# Reading a Designed Interface on a DUF6299 Family Protein

## The target and its site

The target was a DUF6299 family protein from Streptomycetaceae, and the sequence used may be one domain of it. Every structure and every verdict on binding below was computed; none was measured at the bench.

Target sequence: MSLNSTGTVDSEAVVTLSGTYRCSGPSSYAVVNSSVGDRVAIGTSVICDGAEHVWVNHGRPNPGPLVRVGQAEVTTRLQRWETGSNGFPRIVTLAVDRKSVDLQAAAQ

The binder was an 81-residue miniprotein, shown here as it stood at the outset.

Starting binder sequence: SRYRVRGIAFDADGRVLPDLVVERIRENDDGTLTITFRLADSDDRLRVTVPLDEPTAPFPPNNIEVTGFANPPAAVAVVIR

Predicted complex (target, then binder):
């Protein structure tokens, strides 16, 4: 799993982060969950089929402070949802990438 | 309510957050439920819309509407009976 070192933020504070991932296993579903600093999260469901894919997290982080152009600390986790021993869903983290991402102004 | 609904919220490390209290259930015309949860002893709220005709997978952050959270949950699992 990788996180691109560049991303975008637009005038409405909509953030776009991207990278690549691969996962396989009994569940065909996973989540790529990105945090900007400690307080802003963007995450979407992705397919877990053993092939390499591009992931894109695109959204306005809510709630939290507005994300601005510039360097931001981003942590991205590839997480799979599994049935726990009690039959209840749980989250397993498969990979983590944490780095400073250069958030550039989106072309508007 | 004719639906028994439970929710569990998780942080980014996969730890369970404080108990969710069902605050509102709205049955939509399209075969979904919109459920509002409040964290126990808090004004923090989250809202998800759940299809009734599919097993419910945990909701990722983009599918969770939040109010008041300083750090929003990384996932919410919903069980409907």
């Amino acid at each position: 799993m990788s996180l691109n070192s560049t991303g975008t933020v637009d005038s409405e504070a909509v953030v776009t982060l991207s990278g690549t991932y691969r996962c396989s296993g009994p569940s065909s579903y996973a989540v790529v969950n990105s945090s900007v600093g400690d307080r802003v999260a963007i995450g979407t469901s992705v397919i877990c089929d053993g092939a390499e894919h591009v992931w894109v997290n695109h959204g306005r982080p809510n709630p939290g402070p507005l994300v601005r152009v510039g360097q931001a600390e981003v942590t991205t986790r590839l997480q799979r949802w599994e049935t726990g021993s009690n039959g209840f869903p749980r989250i397993v983290t498969l990979a983590v990438d944490r780095k400073s991402v250069d958030l550039q102004a989106a072309a508007q | 309510s004719r639906y028994r609904v439970r929710g569990i919220a998780f942080d980014a490390d996969g730890r369970v957050l404080p108990d969710l209290v069902v605050e509102r259930i709205r049955e939509n015309d399209d075969g979904t439920l919109t459920i509002t949860f409040r964290l126990a002893d808090s004004d923090d709220r989250l809202r998800v819309t759940v299809p009734l005709d599919e097993p419910t997978a945990p909701f990722p952050p983009n599918n969770i509407e939040v109010t008041g959270f300083a750090n929003p949950p990384a996932a919410v699992a919903v069980v409907i009976r």

In the starting model, binder strands one, five and seven covered a largely nonpolar patch of the target: Trp81, Phe88, Pro89 and Ile91. Strand five and the loop after it ran on to target Val31, Ile42, Gly43 and Thr44, where binder Asn62 hydrogen-bonded to Gly43 and His58. Other binder loops met target Pro63 and the charged residues Arg39 and Arg77. Each mutant was compared with the template, meaning the best design so far, and replaced it only if it was predicted to be better.

## Strand seven, strand five and the Arg39 loop

Ala74Tyr changed a small residue on binder strand seven that made only light contact with target Asn33. The mutant was a poorer predicted binder, so the starting design remained the template. Tyr74 could not be placed reliably in the model; its much greater bulk may have been hard to fit.

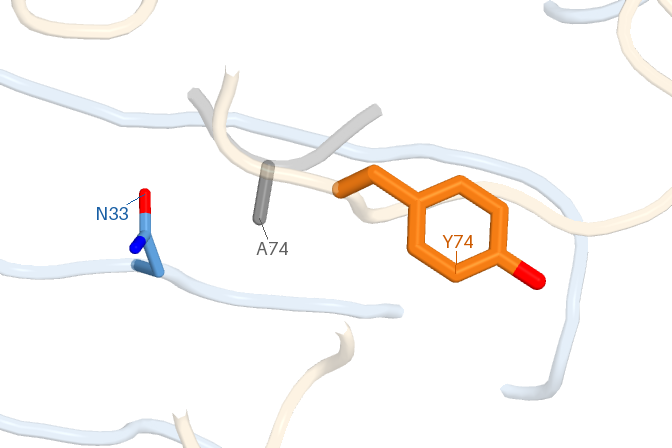
Close-up of Ala74Tyr, with the old side chain in gray, the new one in orange and target Asn33 in blue. These views use one predicted model apiece and draw its polar contacts as dashes; the discussion ignores those that don't recur across predictions.

Pro58Ile/Asn63Asp/Pro72Ala combined three changes. Pro58, on strand five, packed against target Trp81; Asn63, in a loop, had no steady partner; Pro72, in another loop, packed against target Pro63. The mutant was a better predicted binder and became the template. Ile58 kept Trp81 and added Pro89, Asp63 still had no steady partner, and Ala72 touched Asn62 and Pro63 only lightly. The added nonpolar contact at Ile58 may have helped, but the three changes were not separated.

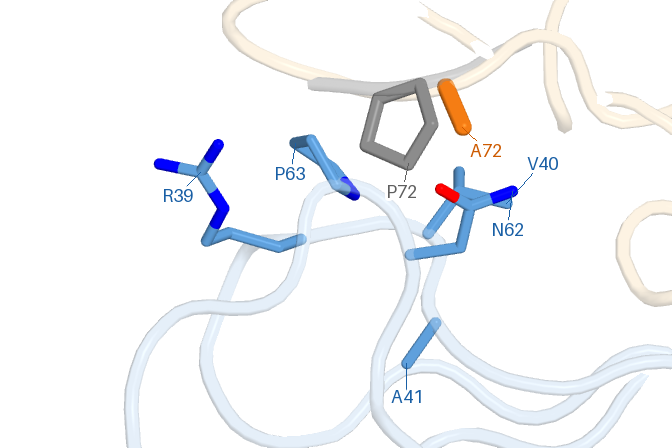
Close-up of Pro72Ala with target residues Arg39, Val40, Ala41, Asn62 and Pro63.

Ala74Trp returned to strand seven, where Ala74 now lay lightly against target Asn33 and Gln79. This mutant was expected to be a weaker binder, and the template stood. Trp74 had no dependable position in the model. As with tyrosine, sheer size is a plausible cause.

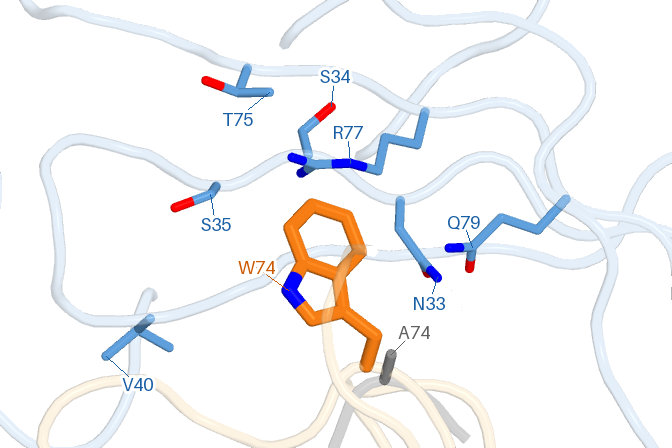
Close-up of Ala74Trp with target residues Asn33, Ser34, Ser35, Val40, Thr75, Arg77 and Gln79.

Ala70Lys altered the loop before strand seven, where the backbone of Ala70 hydrogen-bonded to target Arg39. The mutant was predicted to bind about as well as the template, which was kept. Lys70 lost that bond and only grazed Arg39 and Pro63. Lysine and arginine are both positive, so little attraction would be expected between them, but the contacts do not show why the loss cost nothing.

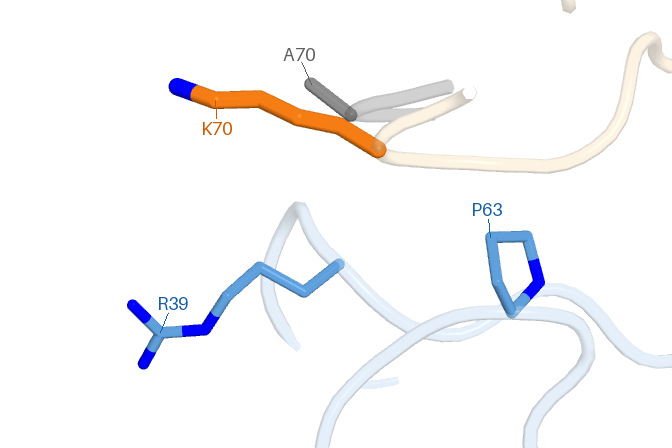
Close-up of Ala70Lys with target residues Arg39 and Pro63.

Ala70Ser tested a small polar side chain at the same place, again starting from the backbone bond to Arg39. It was computed to be neither favorable nor unfavorable, and the template was unchanged. Ser70 touched Arg39 lightly without the bond, while the backbone of binder Ala74 gained one to target Asn33. That exchange may have balanced the loss.

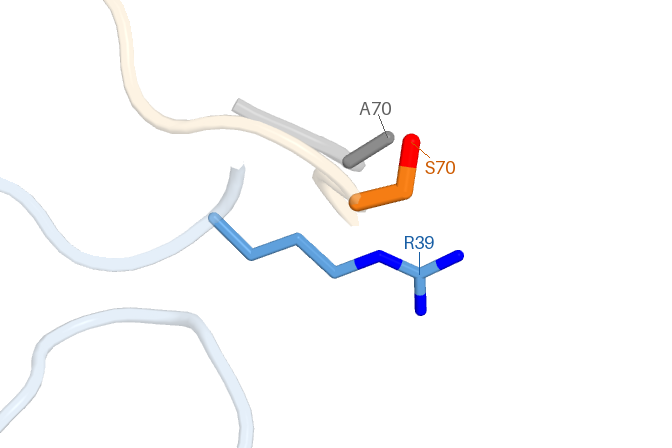
Close-up of Ala70Ser with target residue Arg39.

## The strands over Trp81, Phe88 and Ile91

Ile8Tyr/Pro61Phe/Val79Phe put aromatic rings at three sites. Ile8 on strand one and Val79 on strand seven packed against target Phe88, while Pro61, in the loop after strand five, packed against Asn33 and Gly43. The mutant was computed to be unfavorable, and the template stayed. None of the new rings settled convincingly in the model. Crowding is a possible reason, though which ring mattered is unknown.

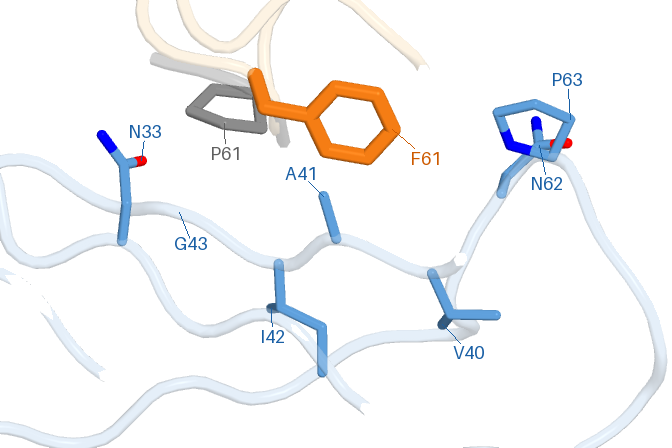
Close-up of Pro61Phe with target residues Asn33, Val40, Ala41, Ile42, Gly43, Asn62 and Pro63.

Phe10Ile changed strand one, where Phe10 packed against target Arg90 and Ile91. The mutant was a far better predicted binder and became the template. Ile10 held on to Ile91 alone, and the whole pose shifted: Ile8 moved from Phe88 to Ile91, Thr56 came to rest on Trp81, and the backbone bond of Ala12 passed from Gln79 to Arg77. The backbone pairing of Asn62 with Gly43 was lost. The smaller side chain may have permitted this new fit.

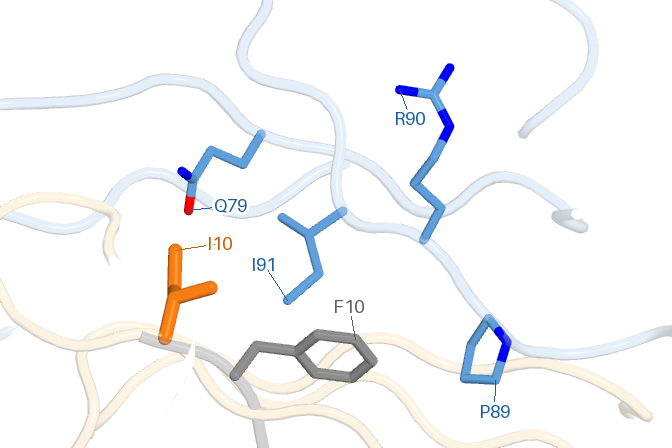
Close-up of Phe10Ile with target residues Gln79, Pro89, Arg90 and Ile91.

Ala57Glu/Ala70Leu/Ala72Ser replaced three alanines with light contacts: Ala57 on strand five with target Tyr29 and Trp81, Ala70 with Pro63 and Gly64, and Ala72 with Ala41, Asn62 and Pro63. The mutant was expected to be a much weaker binder, so the template held. The model gave no trustworthy positions for the new residues. A negative charge beside two aromatic residues may have been costly, but the changes came together.

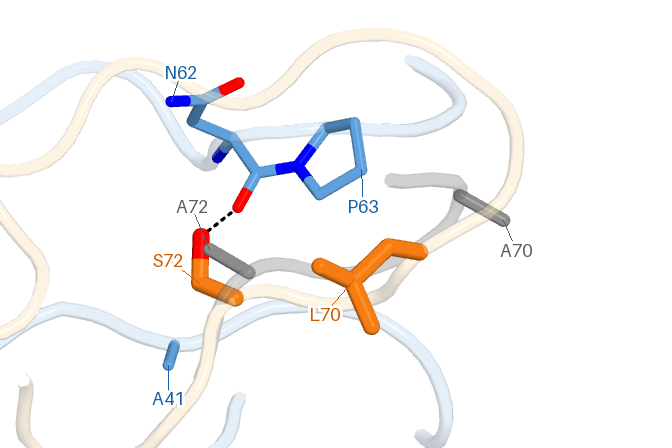
Close-up of Ala72Ser and Ala70Leu with target residues Ala41, Asn62 and Pro63.

Arg6Tyr/Ile58Asp/Val79Met touched three strands. Arg6 packed against target Phe88 and Val79 against Pro89. Ile58 had become a hub, with a backbone hydrogen bond to Tyr29 and packing against Tyr29, Val31, Gln79, Arg80, Trp81 and Ile91. The mutant was computed to be strongly unfavorable, and the template was retained. Its new contacts could not be read with confidence. Charged Asp58 would suit this mostly nonpolar pocket badly, a likely but unisolated cause.

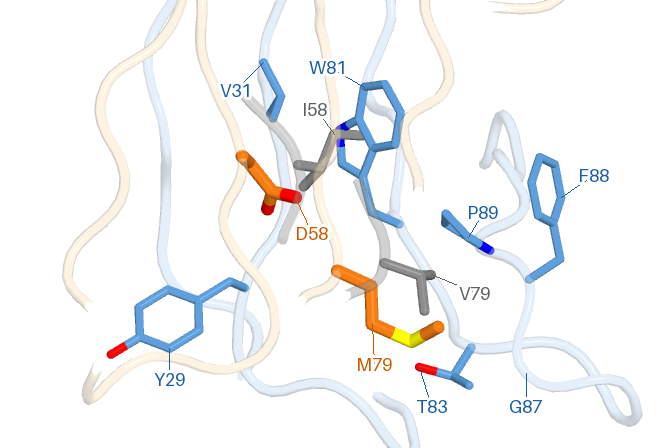
Close-up of Ile58Asp and Val79Met with target residues Tyr29, Val31, Trp81, Thr83, Gly87, Phe88 and Pro89.

## From Pro63 across to Trp81 and Gly43

Val66Glu was a lone change on strand six, where Val66 lay lightly against target Pro63. The mutant was a far poorer predicted binder, and the template did not change. Glu66 had no well-defined place in the model. Its charge probably matched nonpolar Pro63 less well than valine did.

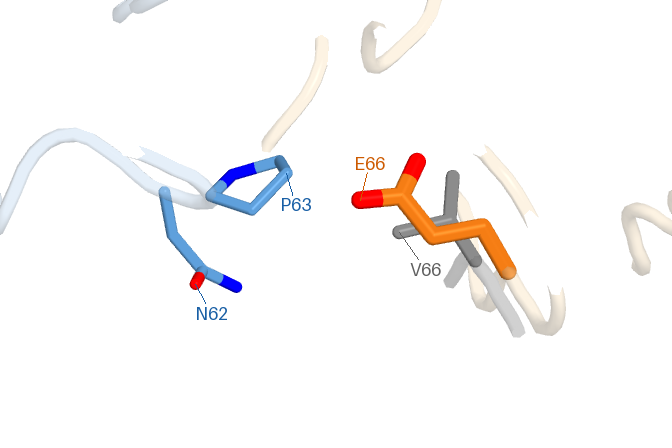
Close-up of Val66Glu with target residues Asn62 and Pro63.

Asp13Glu/Thr56Ser/Ile58Trp altered a loop and strand five. Asp13 sat near target Asp38, which carries the same charge; Thr56 packed against Trp81; Ile58 was the hub described above. The mutant was expected to be a much weaker binder, leaving the template in place. Glu13 formed a salt bridge with Arg77, but Ser56 lost its contact, and Trp58 kept only Tyr29, Trp81 and Pro89. The pose shifted as well. Tryptophan's size may have disturbed the hub, though the changes were not tested apart.

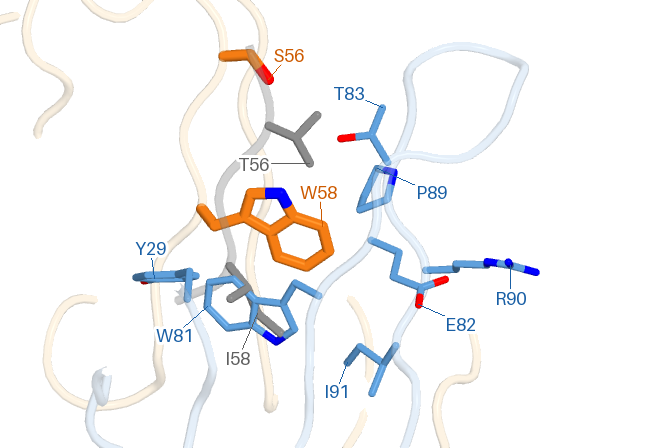
Close-up of Ile58Trp and Thr56Ser with target residues Tyr29, Trp81, Glu82, Thr83, Pro89, Arg90 and Ile91.

Pro61Val changed only the loop after strand five, where Pro61 packed against target Asn33, Ala41, Ile42 and Gly43. It was computed to be strongly unfavorable, and the template remained. Val61 kept Ala41 and Ile42 but lost the other two. These contacts alone do not explain so large a drop.

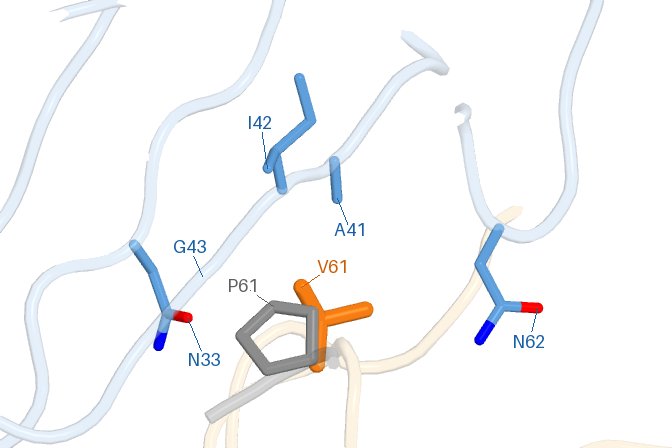
Close-up of Pro61Val with target residues Asn33, Ala41, Ile42, Gly43 and Asn62.

Thr56Ser/Pro60Lys/Ala77Arg changed strands five and seven. Thr56 packed against target Trp81, Pro60 against Val31, Gly43 and Thr44, and Ala77 against Ile91. The mutant was a far poorer predicted binder, so the template was kept. The new side chains were not placed reliably. Two positive charges replacing nonpolar residues may have been to blame, but no single change can be.

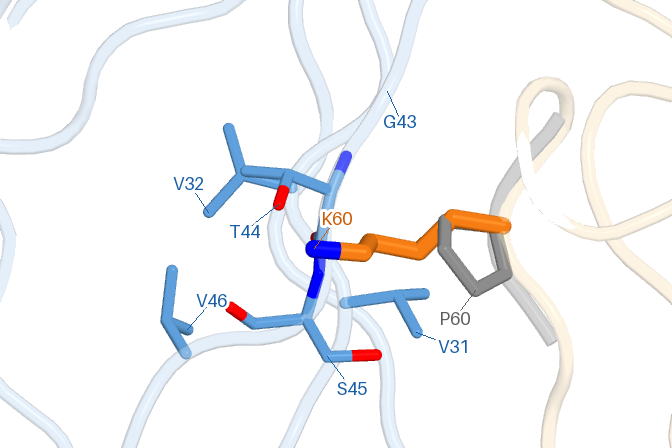
Close-up of Pro60Lys, with the mutant laid onto the earlier design's pose, and target residues Val31, Val32, Gly43, Thr44, Ser45 and Val46.

Arg6Glu/Asp63Ile/Val78Met joined two strand changes to one in a loop. Arg6 packed against target Phe88, Asp63 brushed Ser45, and Val78 brushed Pro89. The mutant was expected to be a much weaker binder, and the template stood. No clear arrangement emerged for the replacements, so the contacts cannot explain the result.

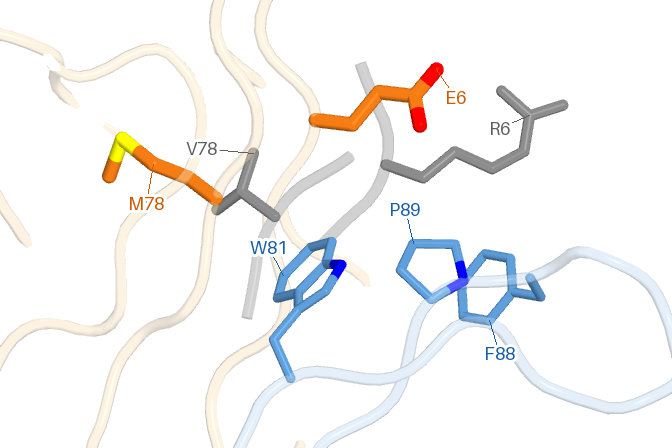
Close-up of Arg6Glu and Val78Met with target residues Trp81, Phe88 and Pro89.

## Strand five, strand one and the neighboring loop

Ile58Leu tested the hub by itself, exchanging one nonpolar side chain for another of equal size but different shape. It was a far poorer predicted binder, and the template held. Leu58 kept Val31, Arg80, Trp81 and Ile91 but lost Gln79 and both its packing and its backbone bond with Tyr29. Binder Ala74 also lost its bond to Asn33. The shape of isoleucine apparently fitted better here.

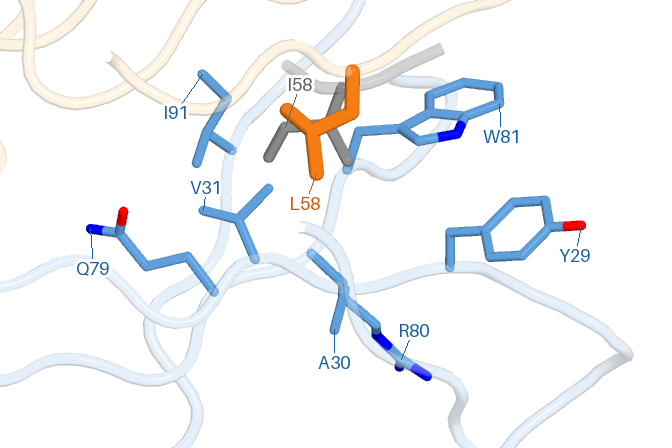
Close-up of Ile58Leu with target residues Tyr29, Ala30, Val31, Gln79, Arg80, Trp81 and Ile91.

Ala12Asp/Ala72Val/Val76Ser changed two loops and strand seven. The backbone of Ala12 bonded to target Arg77, Ala72 lay lightly on Ala41, Asn62 and Pro63, and Val76 did so on Ile91. The mutant was computed to be strongly unfavorable, and the template was unchanged. The modelled positions were too uncertain to interpret. Polar Ser76 suits Ile91 less well than valine, but its share of the loss is unknown.

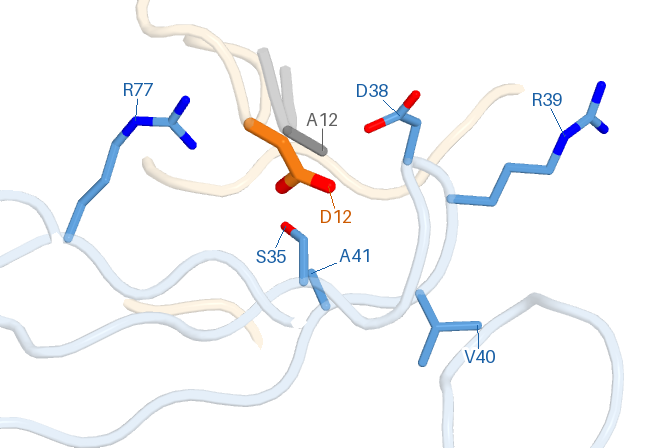
Close-up of Ala12Asp, with the mutant laid onto the earlier design's pose, and target residues Ser35, Asp38, Arg39, Val40, Ala41 and Arg77.

Gly7Leu/Ile10Ser/Val66Met changed strands one and six. Gly7 lightly met target Pro89, Ile10 packed against Ile91, and Val66 lightly met Pro63. The mutant was expected to be a much weaker binder, so the template stayed. Its contacts were not resolved. Exchanging nonpolar Ile10 for small, polar serine probably weakened the match to Ile91, though the other changes may have contributed.

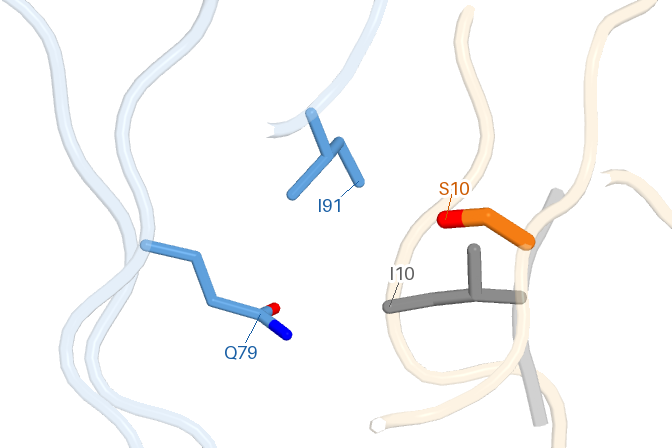
Close-up of Ile10Ser with target residues Gln79 and Ile91.

## Around Gly43 and Tyr29

Pro61Ala came back to the loop where Pro61 packed against target Asn33, Ala41, Ile42 and Gly43. The mutant was a better predicted binder and became the template. Ala61 kept only Ala41 and Ile42, the same pair that Val61 had kept, so these contacts do not separate the two outcomes. Nearby, Ala12 exchanged its backbone bond to Arg77 for one to Ser35 and packed against Arg39, while Asp13 packed against Asp38. Alanine's smaller size may have allowed this adjustment.

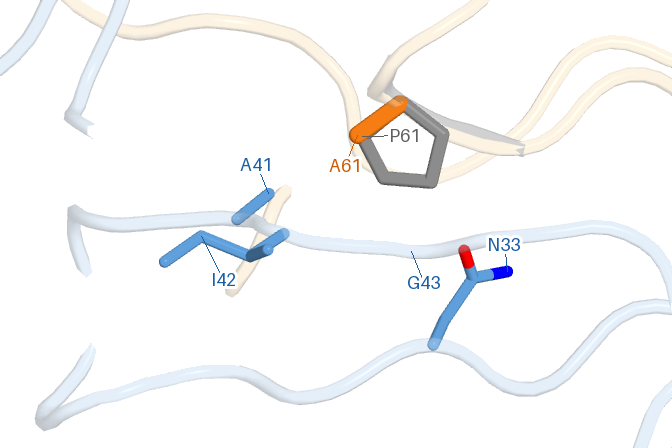
Close-up of Pro61Ala with target residues Asn33, Ala41, Ile42 and Gly43.

Ala57Gly trimmed strand five where Ala57 lightly touched target Tyr29 and Trp81. The mutant was predicted to bind about as well as the template, which was retained. Gly57 kept the same light contacts, consistent with the lost methyl group contributing little.

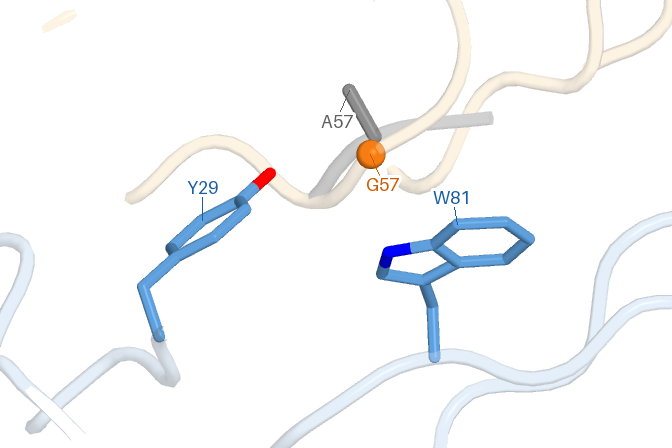
Close-up of Ala57Gly with target residues Tyr29 and Trp81.

## The selected design

The overall best was the Pro61Ala mutant, which also carried Pro58Ile, Asn63Asp, Pro72Ala and Phe10Ile. It was a far better predicted binder than the starting design.

Final binder sequence: SRYRVRGIAIDADGRVLPDLVVERIRENDDGTLTITFRLADSDDRLRVTVPLDEPTAIFPANDIEVTGFANAPAAVAVVIR

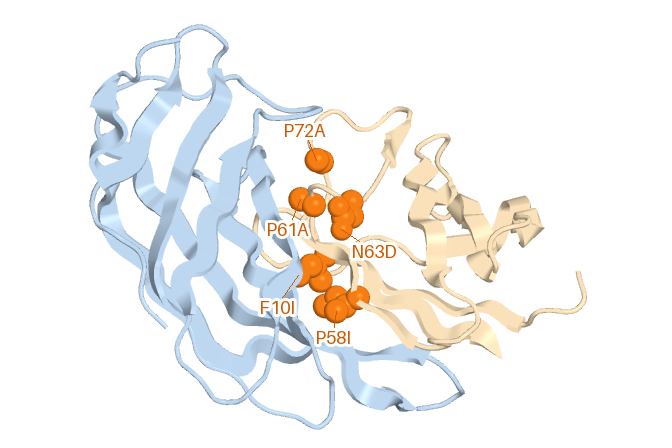
The whole final complex, with the target in pale blue, the binder in pale orange and the side chains that differ from the start as orange spheres.

## What this target wants from a binder

The predictions favor a nonpolar core centered on binder Ile58, which met target Tyr29, Val31, Trp81 and Ile91. Leucine alone was much worse there, and aspartate and tryptophan appeared only in losing combinations. Position 10 favored isoleucine over phenylalanine against Ile91; serine there failed only as part of a group.

Small residues were favored where the binder runs close. At position 61, alanine beat proline, while valine was far worse than proline. At position 74, tyrosine and tryptophan both did worse than alanine. Near target Pro63, position 66 favored valine over glutamate, so a negative charge is best avoided there.

Some positions were forgiving: lysine or serine at 70, and glycine at 57, changed little. Asn62, which bonded to target Gly43 and His58 in the final model, was never changed; keeping it is sensible but untested. Arg6, Thr56, Pro60, Ala77 and Val79 also made contacts worth preserving, but their replacements were tried only in combinations, so their individual value remains open.